The target is a bacterial DUF1905 domain-containing protein, and the binder is a nanobody (VHH).

Target sequence: MKNEGMKFEFSAKPYHYSATEGMVGWVFVSLPKEISIDIRNIFKCLEEGWGRLKVTAIIGNTQWQTAIWFDTKQDTYLLPLKAAVRKKECIELNKPLQVIVCV

Starting nanobody: EVKLVESGGGLVQPGGSLRLSCAASGFNFLTLHSGWYRQTPGKQRDLVADISLYGNLNYGDSVKGRFTISRDNTKNTVYLQMNSLKPEDTAVYYCARLFLTDDSYPDYWGQGTQVTVSS

Co-folded model of the target and the binder:
Amino acid sequence: MKNEGMKFEFSAKPYHYSATEGMVGWVFVSLPKEISIDIRNIFKCLEEGWGRLKVTAIIGNTQWQTAIWFDTKQDTYLLPLKAAVRKKECIELNKPLQVIVCV
Amino acid sequence: EVKLVESGGGLVQPGGSLRLSCAASGFNFLTLHSGWYRQTPGKQRDLVADISLYGNLNYGDSVKGRFTISRDNTKNTVYLQMNSLKPEDTAVYYCARLFLTDDSYPDYWGQGTQVTVSS
Repeated sequence: MKNEGMKFEFSAKPYHYSATEGMVGWVFVSLPKEISIDIRNIFKCLEEGWGRLKVTAIIGNTQWQTAIWFDTKQDTYLLPLKAAVRKKECIELNKPLQVIVCV
Repeated sequence: EVKLVESGGGLVQPGGSLRLSCAASGFNFLTLHSGWYRQTPGKQRDLVADISLYGNLNYGDSVKGRFTISRDNTKNTVYLQMNSLKPEDTAVYYCARLFLTDDSYPDYWGQGTQVTVSS
């Protein structure tokens, strides 16, 4: 069944981010630079404030509505991996993860 | 729930300085972006400065070199240091912050603080 958007498939390693030592951290993947630039060139008109672009993310058997954010310093989109998805799919930090983003 | 507290506005003479603060409080959130916008009556809000998760800085052309955005993540506070103020900097300044929670990506705007630059 065709999704209502372009699909971008990639492998990325989830990483932990914490704004300060000792605070609760967050888990992200960065979309590859080439894919990030392609998405932005095609969909920049749909970006909301601060480089936010609504997407459907798919990892394993889990699909959810979320967003990606373009970071102009790195020229990549960031995808947050919420705790429920990480638990359901047994996502591990620093190990390759196959991800699909539908825009 | 996230709450914002803005402070630091007021009346200042041309050439003067002010420092605005925008503190956030709440649980289980990460700040993806923080920024300052300003608005004069009858006009849209203009970007003054923002700072991203990884520290990417962006400034409006008219404030480059005079204004500095910074943050203190331990206090969940973002600052705008405004130097060499000019009458054209007179406006209401709004703190705007984008947060990530486990389930949502809420945007919050402060109530605004008046900055007046006049002799």

The site is a group of strands rich in aromatic side chains, including target Y15, Y17, W26, F28 and W69, with R52 adding a positive charge. Target loops contribute W50 and the polar stretch from T72 to Q74. Numbering is sequential along each chain and follows no antibody scheme.

At the start, the binder's CDR1 and CDR3 loops cover the aromatics largely with leucines, while CDR2 makes hydrogen bonds to target Y15, Y17 and T72. All structures and binding effects here are computed rather than measured, and they could be mistaken.

## Step 1: All three loops

The short version for H33->S, Y54->K and L100->F: likely worse binding. Binder H33 originally lies against target W50, binder Y54 hydrogen-bonds to target Y15, and binder L100 covers target W26, F28 and P80. The variant cannot be placed reliably, so the cost of removing the rings at 33 and 54 is only an inference.

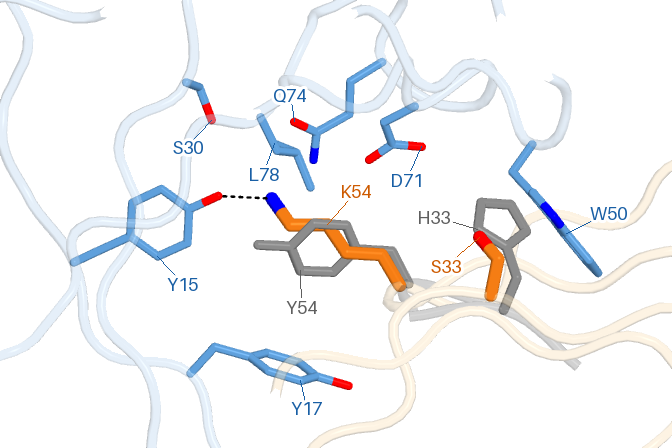
Y54->K and H33->S near target Y15, Y17 and W50, with old side chains gray, new ones orange and target residues blue. The close-ups each come from a single predicted structure, whose polar contacts are dashed; the description keeps to bonds found in a majority of the models.

## Step 2: Positions 32 and 52

For the L32->F and S52->A variant, predicted affinity falls relative to the running best, still the starting design. Binder L32 touches target W69, whereas binder S52 has no lasting contact. Phenylalanine may crowd that spot, but there is no dependable model of the new complex to confirm it.

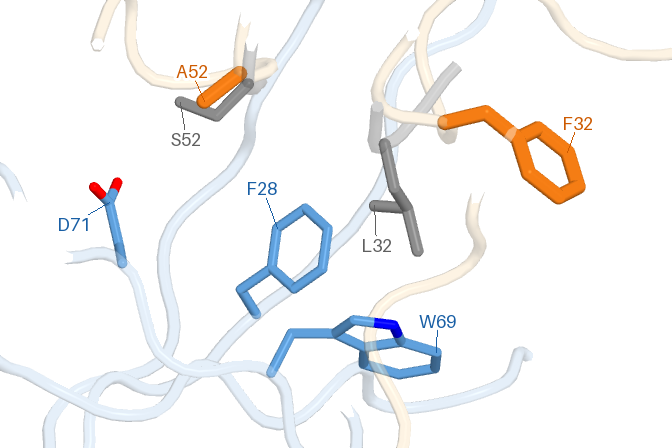
L32->F and S52->A overlaid on the earlier pose, beside target F28, W69 and D71.

## Step 3: Three leucines

The form carrying L30->G, L53->W and L100->S is predicted to grip the target less tightly. Between them, these leucines cover target Y17, W26 and F28. The new arrangement is uncertain, but glycine and serine remove nonpolar surface that a bulky tryptophan elsewhere may be unable to replace.

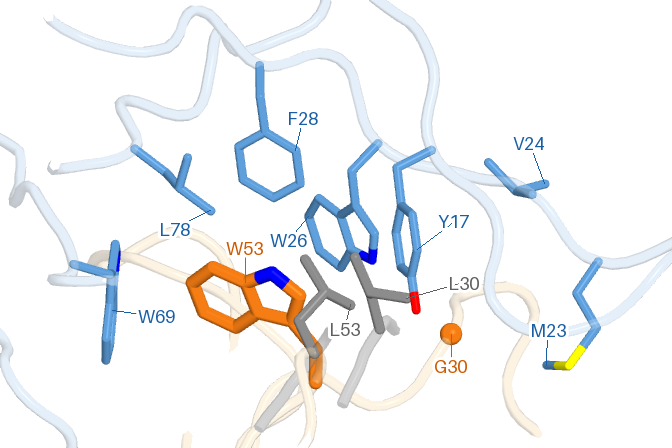
L53->W and L30->G near target Y17, W26 and F28.

## Step 4: Positions 34 and 97

The short version for S34->M and R97->I: binding is predicted to worsen. Neither original residue touches the target consistently, and the variant has no clear placement, so contacts do not explain this result.

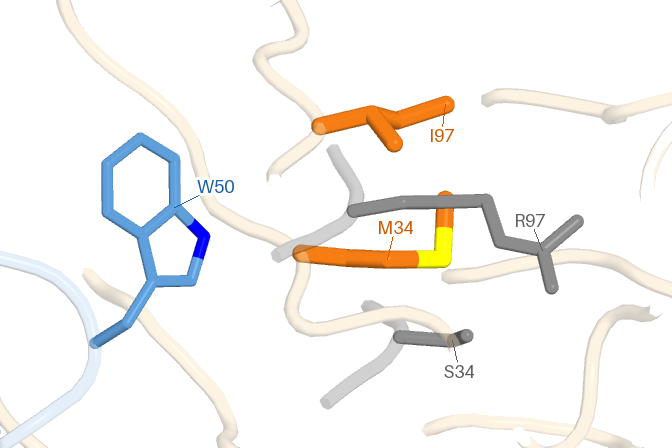
S34->M and R97->I with target W50.

## Step 5: Prolines and a tyrosine

With F29->P, L98->Y and L100->P, computed affinity falls. Binder F29 only grazes target W26, but binder L98 rests on target W50 and W69, and binder L100 on target W26 and F28. The new contacts are unresolved. Proline restricts the backbone, so it may distort either loop.

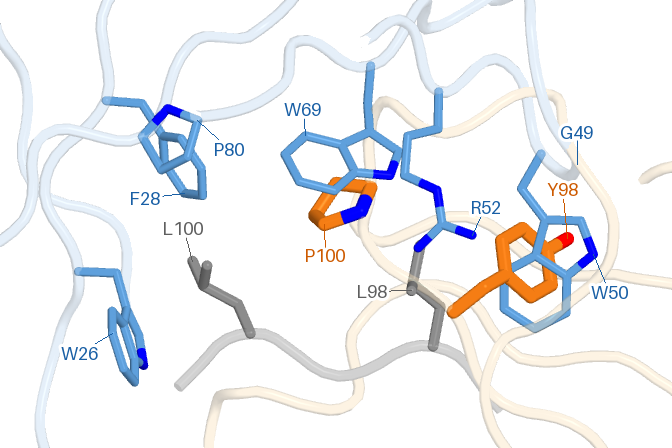
L100->P and L98->Y overlaid on the earlier pose, near target W26, F28, W50 and W69.

## Step 6: Within CDR3

The R97->L and L100->Q form is expected to hold the target less tightly. Binder R97 has no regular partner, while glutamine at 100 would bring a polar amide to the target's nonpolar W26, F28 and P80. That mismatch is plausible, though no trustworthy pose supports it. The starting design remains the running best.

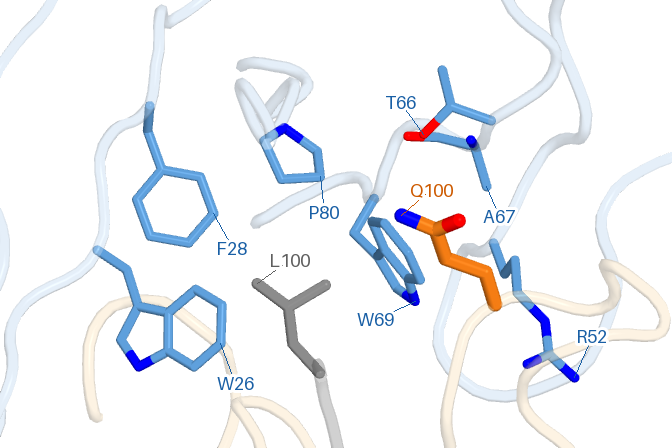
L100->Q overlaid on the earlier pose, near target W26, F28 and P80.

## Step 7: Phenylalanines in CDR1

The short version for L30->F and H33->F: likely better binding. Binder F30 keeps the contacts with target Y17, W26 and F28 and extends to V24 and G25. Binder F33 spans target W50 and W69, where histidine reached only W50.

Broader packing against the aromatics seems to outweigh two losses, the contact of binder L100 with target P80 and the backbone hydrogen bond of binder Y105 to target R52. Both mutations are carried forward, and they share the credit.

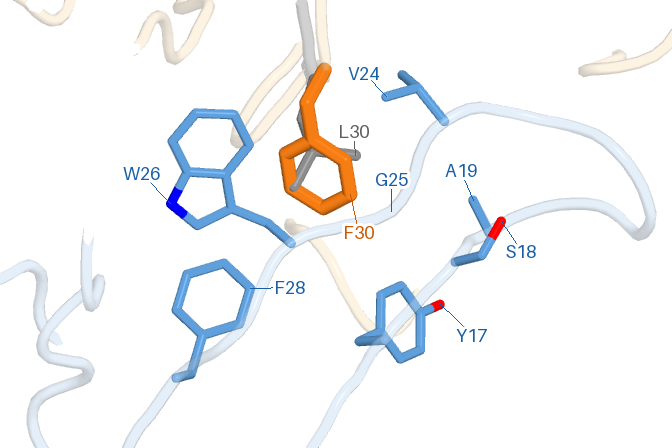
L30->F among target Y17, V24, G25, W26 and F28.

## Step 8: Positions 32, 96 and 98

For the L32->M, A96->G and L98->A variant, predicted affinity rises. Binder M32 touches target F28 and W69, as leucine does in the running best. Binder A98 still meets target W50 and W69, while binder G96 hardly reaches W50.

Elsewhere, binder W109 settles against target W50 and binder L100 regains target P80, suggesting that smaller side chains let their neighbours approach. All three mutations are kept.

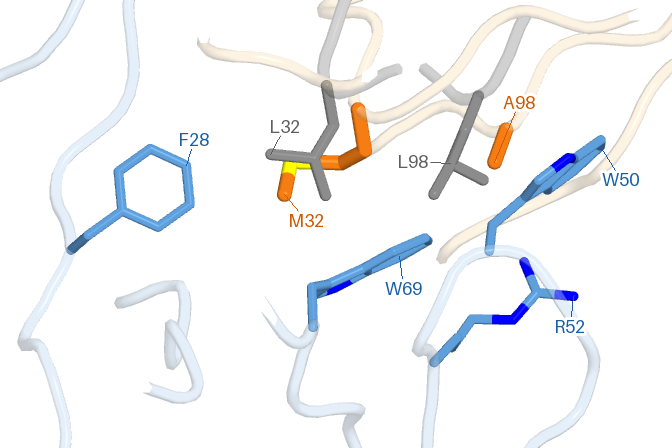
L98->A and L32->M beside target F28, W50 and W69.

## Step 9: Positions 56 and 98

The N56->S and A98->L form is predicted to grip about as tightly as the running best. Binder S56 retains the hydrogen bond to target D71 and adds one to the K73 backbone, and binder L98 meets the same tryptophans as alanine. However, the salt bridge from binder D107 to target R52 disappears. Gain and loss may cancel, and neither mutation is adopted here.

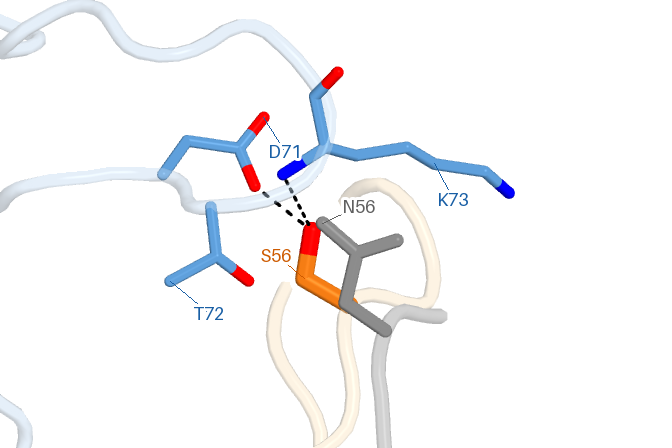
N56->S beside target D71, T72 and K73.

## Step 10: Positions 33 and 53

The short version for F33->L and L53->G: far worse predicted binding. The pair removes the ring lying on target W50 and W69 and the side chain covering target Y17 and F28. No reliable complex emerges, perhaps because both aromatic patches lose packing at once.

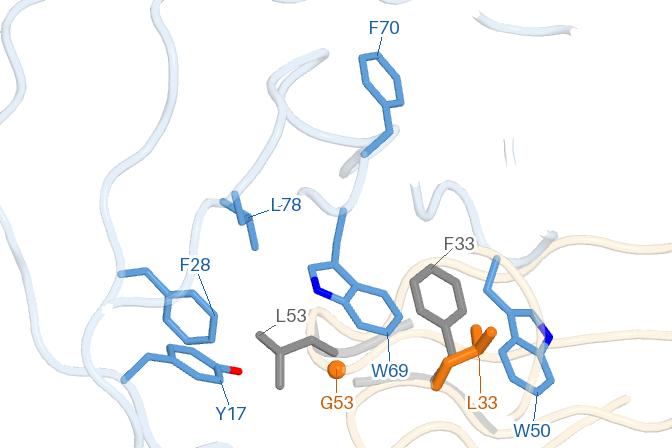
L53->G and F33->L overlaid on the earlier pose, near target Y17, F28, W50 and W69.

## Step 11: CDR2 and CDR3

With Y54->T, L100->W and D107->Q, modelled affinity falls sharply. The variant's contacts are unknown, but each mutation has a possible cost. Threonine lacks tyrosine's reach toward target Y15, tryptophan may overfill the space by target W26, F28 and W69, and neutral glutamine cannot form a salt bridge with target R52.

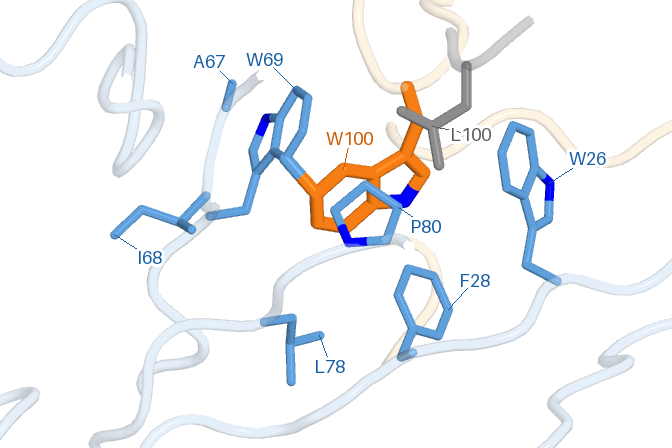
L100->W among target W26, F28, W69 and P80.

## Step 12: Positions 53 and 106

The L53->M and P106->N form is predicted to grip much more tightly. Binder M53 stays against target Y17 and F28 and recovers a backbone hydrogen bond to Y17 that had lapsed since the start. Binder D103 also gains a backbone hydrogen bond to target K82.

Binder position 106 has no persistent contact before or after, though replacing proline could let CDR3 relax. The two effects cannot be separated, and both mutations join the running best.

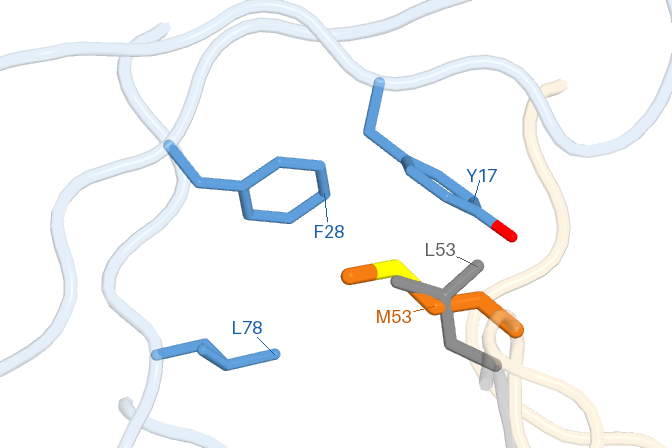
L53->M beside target Y17, F28 and L78.

## Step 13: Larger residues in CDR1

The short version for M32->W and G35->L: much worse binding is expected. Binder W32 reaches beyond target F28 and W69 to A67, I68 and P80, while binder L35 finds no stable partner. Binder Y37 loses target W50, and binder D107 ends up near the similarly charged target E48. The extra bulk may shift the interface, at a cost that the added contacts do not repay.

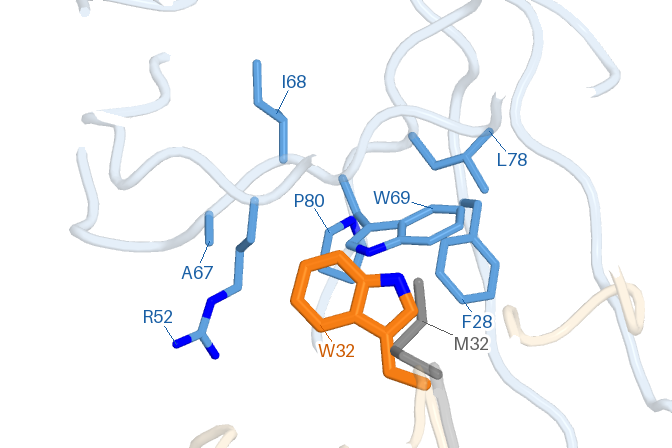
M32->W among target F28, A67, I68, W69 and P80.

## Step 14: Neighbours in CDR2

For the N56->S and L57->E variant, predicted affinity rises. Binder S56 hydrogen-bonds to target D71 and the K73 backbone while still lying against K73, and binder E57 merely brushes target T72. Binder S52 gains a hydrogen bond to target D71, and binder M53 and Y54 reach target L78 and Q74, respectively.

CDR2 appears to seat more closely, and both mutations are kept. Serine cannot take sole credit, since in step 9 it comes with a different partner and no net gain.

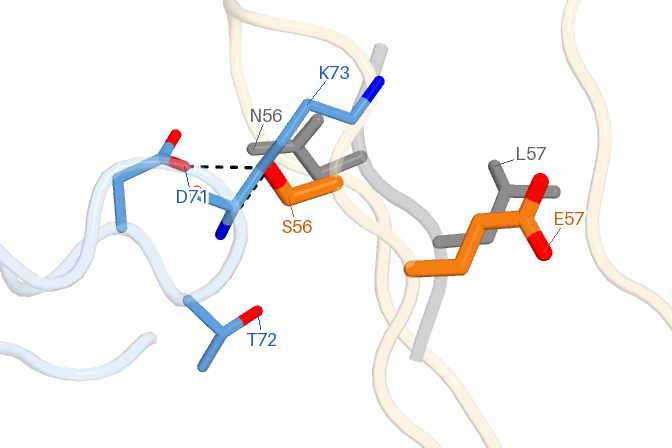
N56->S and L57->E beside target D71, T72 and K73.

## Step 15: Positions 30, 34 and 53

The F30->V, S34->Y and M53->K form is modelled as gripping far less tightly. Binder V30 no longer reaches target V24 or F28, and binder Y34 makes no sustained contact. Binder K53 loses target L78 and the backbone hydrogen bond to target Y17. Thinner packing and a charge beside nonpolar residues could both contribute.

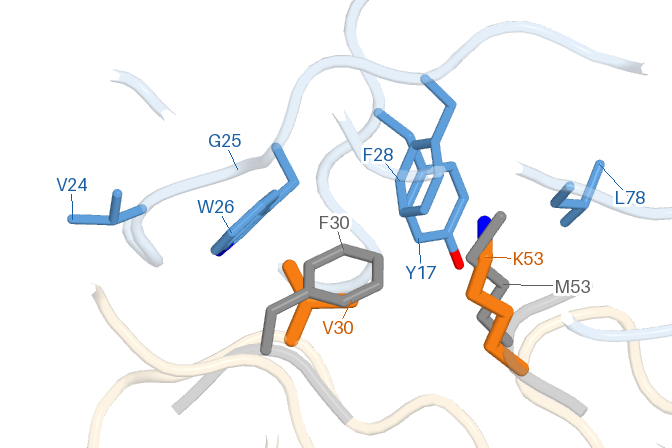
F30->V and M53->K near target Y17, V24, F28 and L78.

## Step 16: Positions 30 and 53

The short version for F30->M and M53->K: far worse binding is predicted. Binder M30 retains target V24, and binder K53 retains the backbone bond to target Y17. As in step 15, however, position 30 loses target F28, position 53 loses target L78, and binder N73 loses its hydrogen bond to target T20. These shared losses are plausible causes, although neither step isolates the lysine.

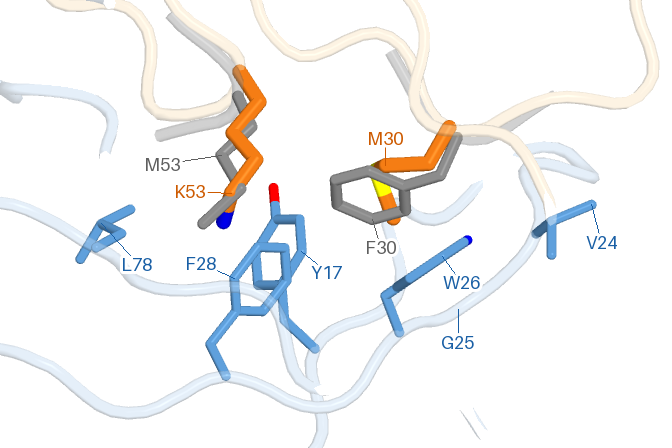
F30->M and M53->K near target Y17, W26, F28 and L78.

## Step 17: Positions 32 and 103

With M32->P and D103->S, computed affinity falls. Binder P32 keeps target W69 but gives up F28, while either residue at binder 103 only skims target K82. A new hydrogen bond from binder D107 to target W50 apparently fails to offset the lost packing or proline's backbone constraint.

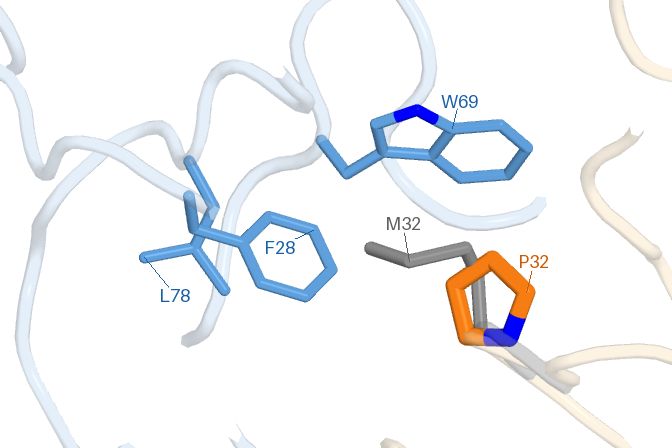
M32->P beside target F28, W69 and L78.

## Step 18: Along CDR3

The R97->K, L100->N and D102->Y form is expected to grip less tightly. Binder positions 97 and 102 have only glancing contacts before and after. Binder N100 keeps target W26 and P80 but loses F28 and W69, making the swap of leucine for a polar amide the likeliest explanation.

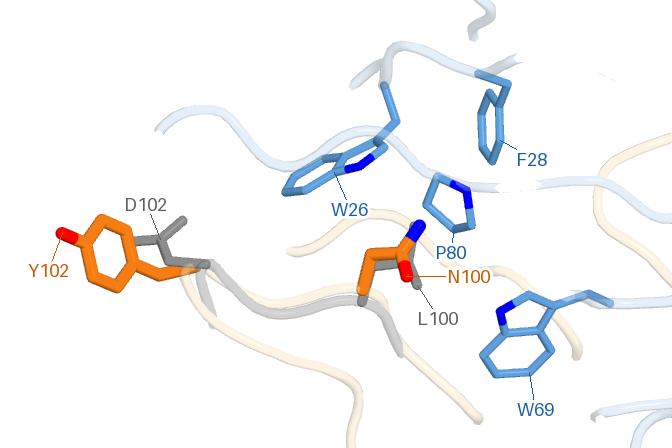
L100->N and D102->Y near target W26, F28, W69 and P80.

## Step 19: Positions 30 and 52

The short version for F30->Y and S52->T: much worse predicted binding. Binder Y30 trades packing against target Y17 for a hydrogen bond to its backbone, and binder M53 loses its own backbone bond to that residue. Binder T52 also gives up the hydrogen bond to target D71. An added hydroxyl and methyl together seem enough to upset a close fit.

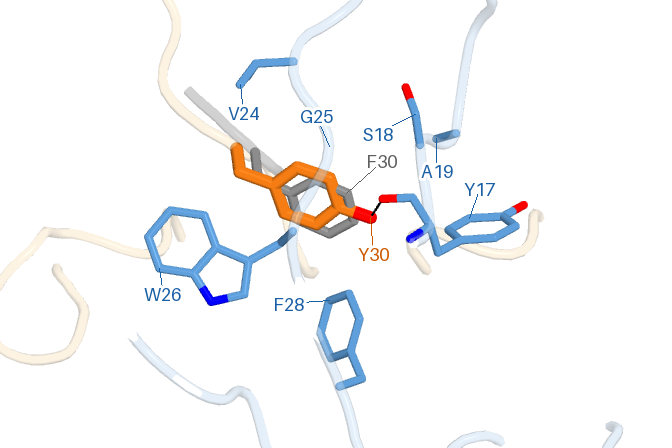
F30->Y among target Y17, V24, G25, W26 and F28.

## The best design and what the target wants

The best design overall comes from step 14 and is predicted to bind far better than the start. It carries L30->F, L32->M, H33->F, L53->M, N56->S, L57->E, A96->G, L98->A and P106->N.

Final nanobody: EVKLVESGGGLVQPGGSLRLSCAASGFNFFTMFSGWYRQTPGKQRDLVADISMYGSENYGDSVKGRFTISRDNTKNTVYLQMNSLKPEDTAVYYCGRAFLTDDSYNDYWGQGTQVTVSS

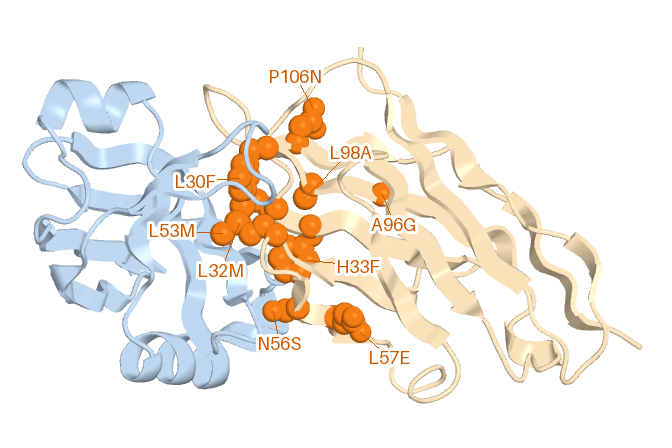
The final complex, with the target pale blue, the binder pale orange and side chains that differ from the start as orange spheres.

The predictions favor a closely fitted nonpolar cover for the target's aromatics. Binder F30 and M53 share target Y17 and F28, binder M32 and L100 each span target F28 and W69, and binder F33 lies across target W50 and W69. Small residues at binder 96 and 98 appear to leave room for the framework to meet target W50, although leucine at 98 is tolerated alongside S56.

Around that core, the models favor specific polar partners: serines at binder 52 and 56 for target D71, tyrosine at binder 54 for target Y15, and aspartate at binder 107 for target R52.

Because every step combines mutations, the warnings are inferences. The predictions disfavor variants with aromatic bulk or proline at binder 32, lysine or glycine at 53, or a smaller residue or tyrosine in place of F30, as well as every variant that replaces binder L100. Lost contact with target F28 recurs among the designs predicted to be weaker, so keeping that ring covered is a sensible first check on any further mutation.